# A nanobody against a possible AsnC-family regulator

A cysteine on a target loop, flanked by aspartate and isoleucine, marked this site, with helices supplying the rest of the surface. The target was a possible transcriptional regulatory protein of the AsnC family from Bacillota, perhaps just one domain of it, and the binder was a 117-residue nanobody. All structures and binding effects described here were computed, and none was measured in a laboratory.

Target sequence: MGVEAYRFAVNIEKKENKQAIKEKLLELGGILISEDVCGRINIDFCYEEGIIEVLMENPYEIHKELRGVENISNVKNQLRVYMRIAKPNSEKVIDKLMVLLSDINSYFGIKGILDLITGKKVDICDYTEFKNDFIKAKIEFETFYSGIPYPIKCHEVFPKYREIMGEK

Starting nanobody: DVQLVESGGGVVQPGGSLRLSCVASGYTRHLHLMGWYRQAPGKEREKVAHIFGSRLTSYADSAKGRFTISRDESKNTVYLQMNSLRPEDTAAYYCRARDFSRSEEYWGQGTLVTVSS

Numbering runs sequentially along each chain and follows no antibody scheme. At the start, binder L33, H50 and S58 surrounded the target cysteine, C125, and framework residue K47 formed a salt bridge with target D126. Binder F52 and L56 lay between that loop and a helix, while CDR3 met target D95, M98 and Y127. Each mutant was compared with the working design, the best one up to that point.

## The cysteine loop

The first mutant combined R55E and S58F in CDR2. Binder R55 had only grazed target N105 and G109, whereas S58 had hydrogen-bonded to target D123 and rested against C125. The pair was predicted to bind far more weakly, and no reliable complex emerged. Phenylalanine cannot supply serine's hydrogen bond, but the charge reversal at 55 may also have contributed.

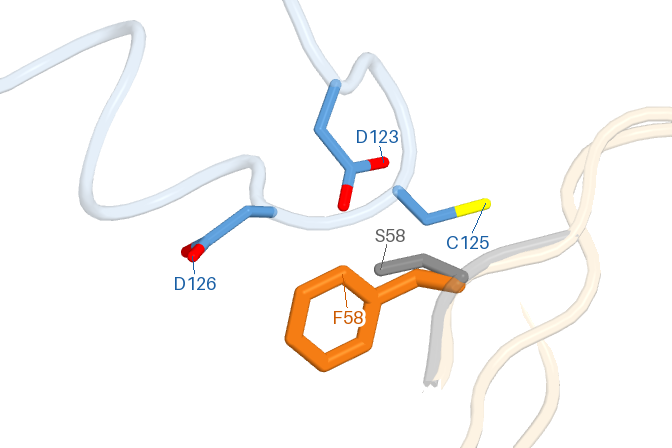
S58F laid onto the earlier pose near target D123, C125 and D126, with the old side chain gray, the new one orange and target residues blue. The close-ups each come from a single predicted structure, whose polar contacts are dashed; the text goes by what most predictions agree on, which may be fewer bonds.

S58Q changed the same serine alone, again at the contact with target D123 and C125. It was expected to hurt badly, leaving the binder's placement uncertain. Glutamine can donate hydrogen bonds, so polarity alone was apparently not enough, and its length may have been the trouble.

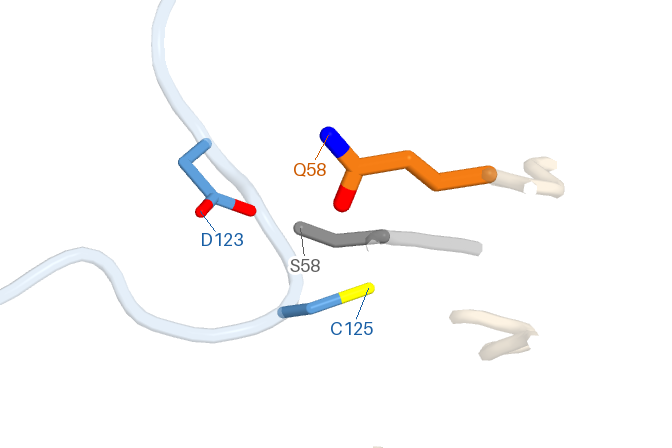
S58Q beside target D123 and C125.

L33V shortened the CDR1 leucine that leaned on target C125. This substitution was expected to reduce affinity sharply, and it yielded no trustworthy pose. Valine is shorter and branches next to the backbone, so it may have been unable to cover the cysteine as leucine did.

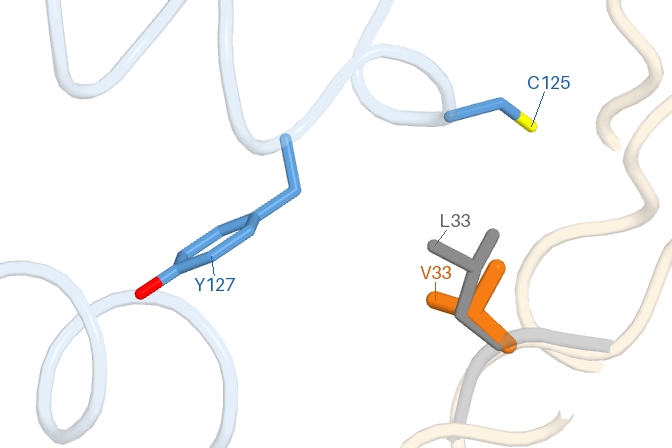
L33V overlaid on the earlier pose, with target C125 and Y127.

S58R put a positive charge in place of the serine bonded to target D123. The mutant was predicted to bind much more weakly and could not be docked with confidence. A salt bridge was chemically possible, but the results with phenylalanine, glutamine and arginine together suggested little room at this position.

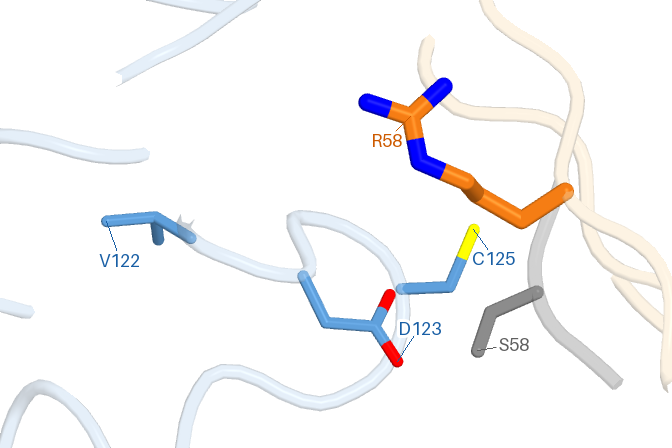
S58R with target V122, D123 and C125.

## CDR3 and the helical face

F100Y added a hydroxyl to the binder ring that lay against target D95, M98 and Y127. Small as it was, the change was expected to hurt severely, and no dependable binding arrangement remained. The hydroxyl may have crowded the patch or been buried without a partner.

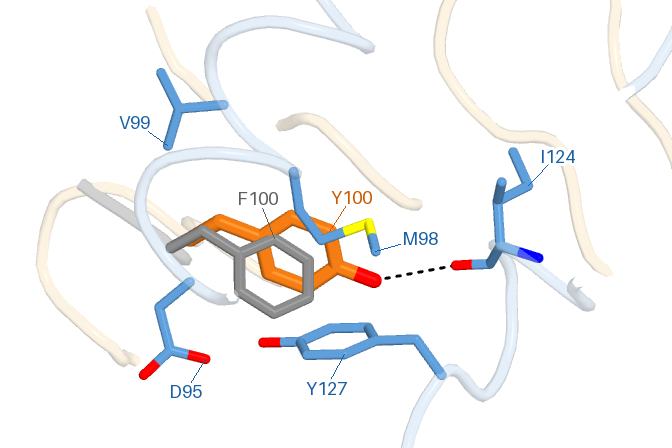
F100Y among target D95, M98, V99, I124 and Y127.

The next mutant carried R55I and S103Q. Binder R55 had brushed target N105 and G109, and binder S103 had hydrogen-bonded to target D95. A large loss of affinity was predicted, with no convincing complex. A longer side chain at 103 could have spoiled that bond, though neither substitution was tested alone.

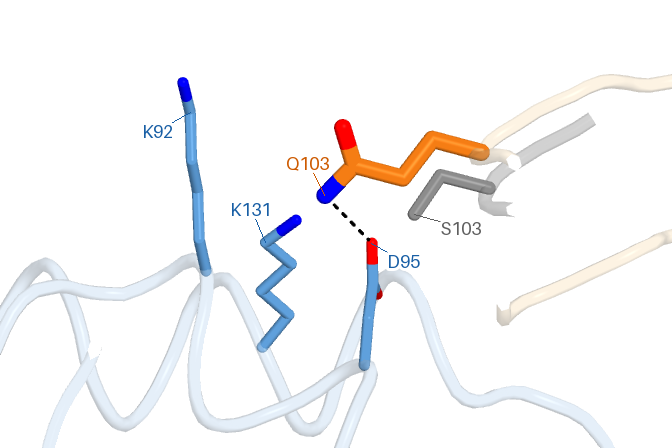
S103Q near target K92, D95 and K131.

L56F and S103W introduced aromatic rings where binder L56 had touched target N105, I110 and I124 and where S103 had bonded to D95. Together they were expected to reduce affinity greatly. The pose became unreliable, plausibly from excess bulk at either position or both.

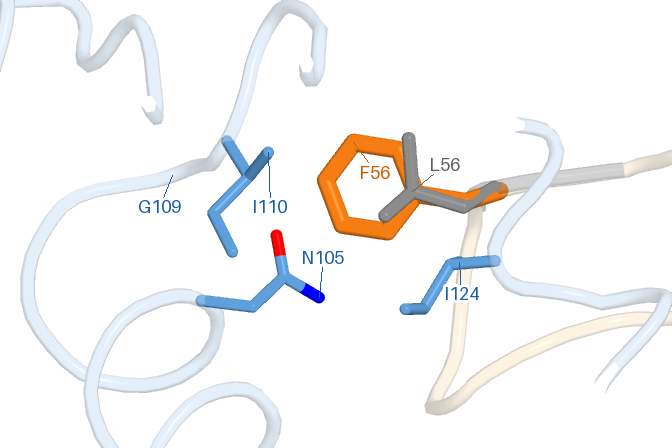
L56F placed on the earlier pose beside target N105, G109, I110 and I124.

## The side chains around the cysteine

L33I came with T57L. Binder L33 had rested on target C125, which T57 had only skimmed. This mutant was predicted to bind far more weakly and found no secure placement. Isoleucine shares valine's early branch, so shape at 33 may have mattered, but T57L could also have been responsible.

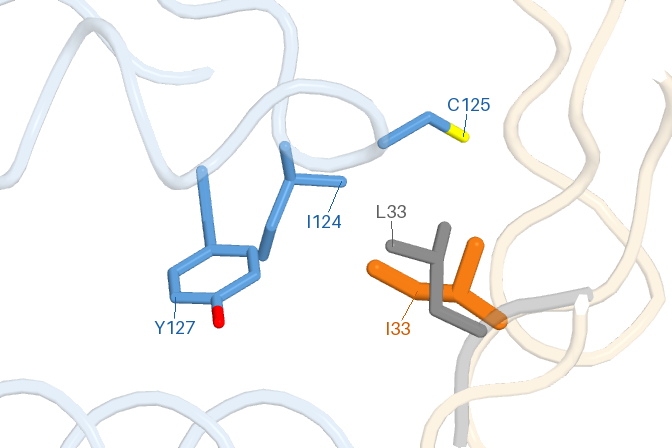
L33I with target I124, C125 and Y127.

L33I was then paired with F100L, altering both the contact with target C125 and the ring against D95, M98 and Y127. The combination was expected to hurt heavily, again without a credible pose. Both residues stayed hydrophobic, which suggested that shape mattered at one or both sites. The starting sequence remained the working design.

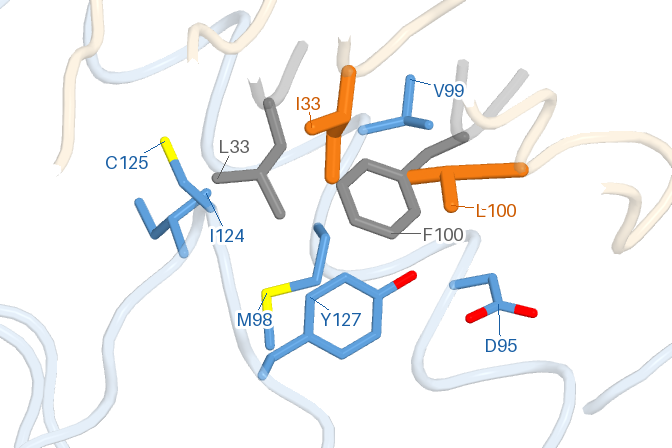
F100L and L33I with target D95, M98, V99, I124, C125 and Y127.

## CDR2 at the helix edge

L56I moved the branch in the binder side chain touching target N105, I110 and I124. It was expected to enhance affinity and entered the working design. I56 kept N105 and I124 but lost I110, while binder F52 gained contact with target M98. The new shape may have let CDR2 settle more snugly against the helix.

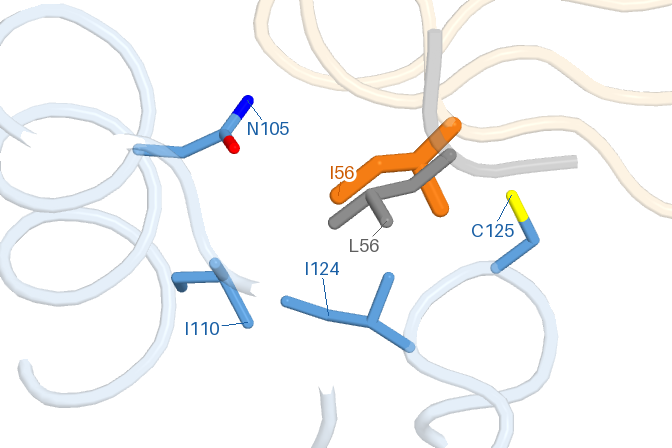
L56I beside target N105, I110, I124 and C125.

R55N replaced a binder arginine that by then had no consistent target contact. The mutant was predicted to bind much more tightly and became the working design. N55 hydrogen-bonded to target N105, and binder I56 now reached I110. A short amide probably suited this spot because it could meet a nearby polar partner without having to order a long, flexible chain.

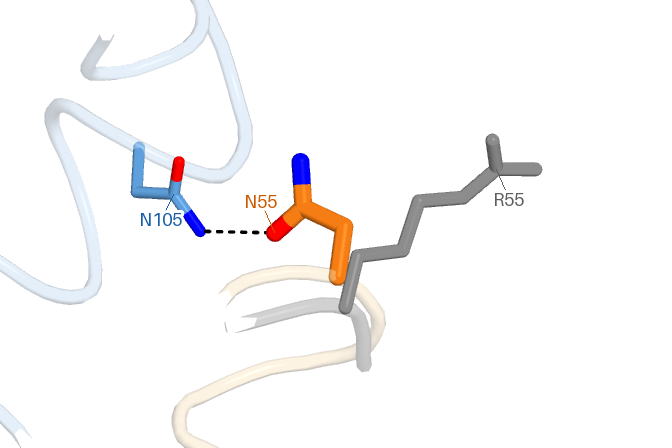
R55N next to target N105.

## The rim of the interface

S101E placed an acid in CDR3, where the serine had lightly touched target K96 and V99. Predicted affinity was essentially unchanged, and the substitution was not kept. Glutamate made the same glancing contacts and formed no salt bridge with the lysine, perhaps because the position was too exposed to solvent.

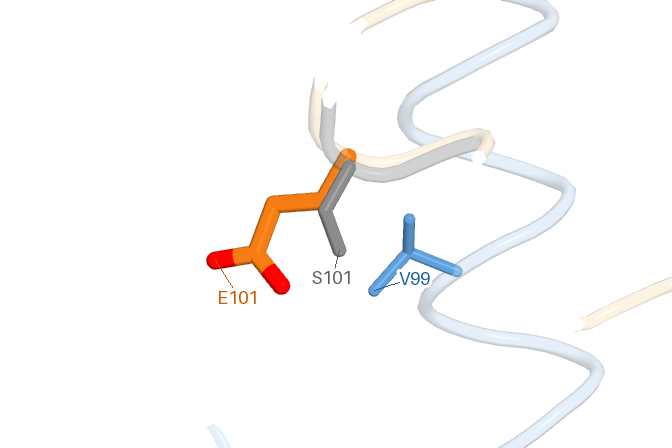
S101E near target V99.

H30R and R96Q were made together. Binder H30 had grazed target S102, and binder R96 had grazed target Y127. The pair was expected to help, and both were carried forward. R30 formed a salt bridge with target D103, while Q96 had no lasting target contact. Binder R98, meanwhile, lost its salt bridge to target D95 and a hydrogen bond to Y127. The new charge pair may have outweighed those losses, but neither substitution could be credited alone.

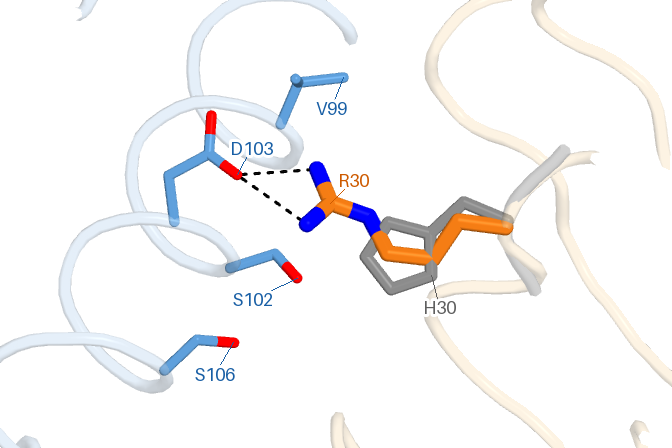
H30R with target V99, S102, D103 and S106.

## The CDR2 patch and its border

F52P and I56L changed the binder ring lying on target M98, L101, S102 and I124 and the isoleucine touching N105, I110 and I124. The mutant was predicted to bind far more weakly, and its position on the target was unresolved. Leucine at 56 had supported a pose earlier, so suspicion fell mainly on proline, which removes the ring and constrains the backbone, although it was not tested alone.

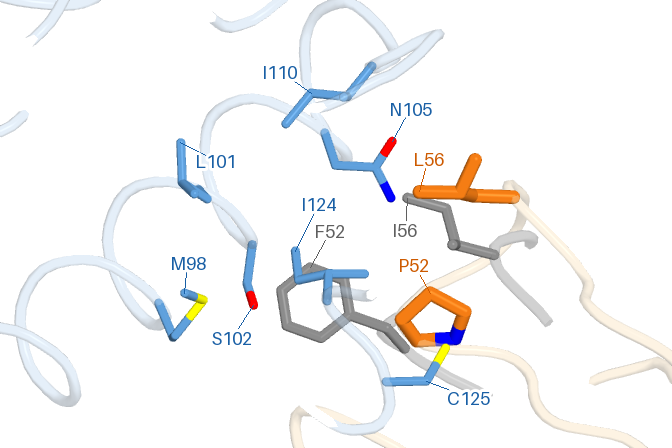
F52P and I56L with target M98, L101, S102, N105, I110, I124 and C125.

N55R restored arginine where the binder asparagine had hydrogen-bonded to target N105. It was expected to reduce affinity and was dropped. R55 formed a salt bridge with target E13 instead. In agreement with the earlier R55N result, the short local bond appeared to be worth more than a charge pair on a flexible side chain.

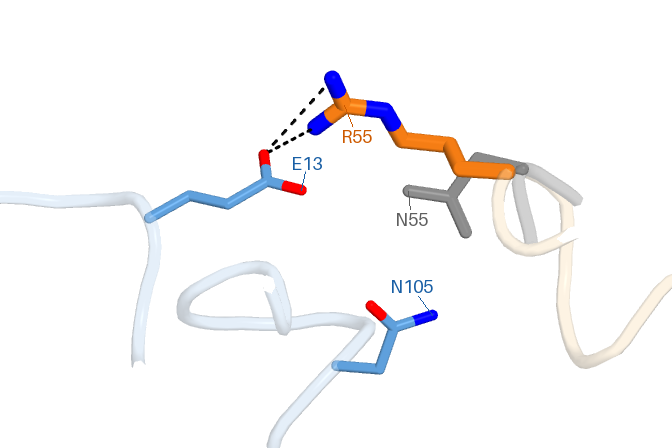
N55R with target E13 and N105.

## What the target favors

The best design overall carried H30R, R55N, L56I and R96Q. It was predicted to bind far more tightly than the start, with a confidently modelled interface.

Final nanobody: DVQLVESGGGVVQPGGSLRLSCVASGYTRRLHLMGWYRQAPGKEREKVAHIFGSNITSYADSAKGRFTISRDESKNTVYLQMNSLRPEDTAAYYCQARDFSRSEEYWGQGTLVTVSS

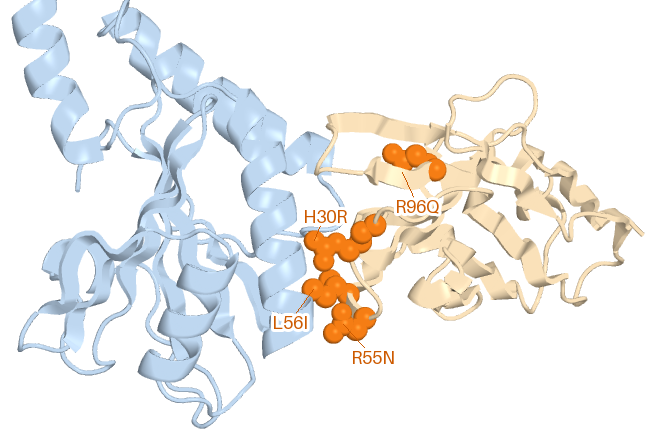
The final complex, with the target pale blue, the binder pale orange and the side chains that differ from the start shown as orange spheres.

The predictions favored a closely fitted center. Around target C125, that meant leucine at binder position 33 and a small serine at 58, bonded to target D123. Phenylalanines at binder 52 and 100 covered the surface around target M98, I124 and Y127, and serine at 103 bonded to target D95, although the evidence for 52 and 103 came only from paired substitutions. Binder H32, K47, H50 and R98 also made contacts but were never varied.

At the edge, the predictions favored isoleucine at binder 56 against target I110 and I124, and asparagine at 55 to meet target N105. Arginine at 30, facing target D103, was favored in combination with glutamine at 96. The models argued against larger side chains at 58, early branching at 33, a ring hydroxyl at 100 and arginine at 55, and an acid at 101 brought no predicted benefit.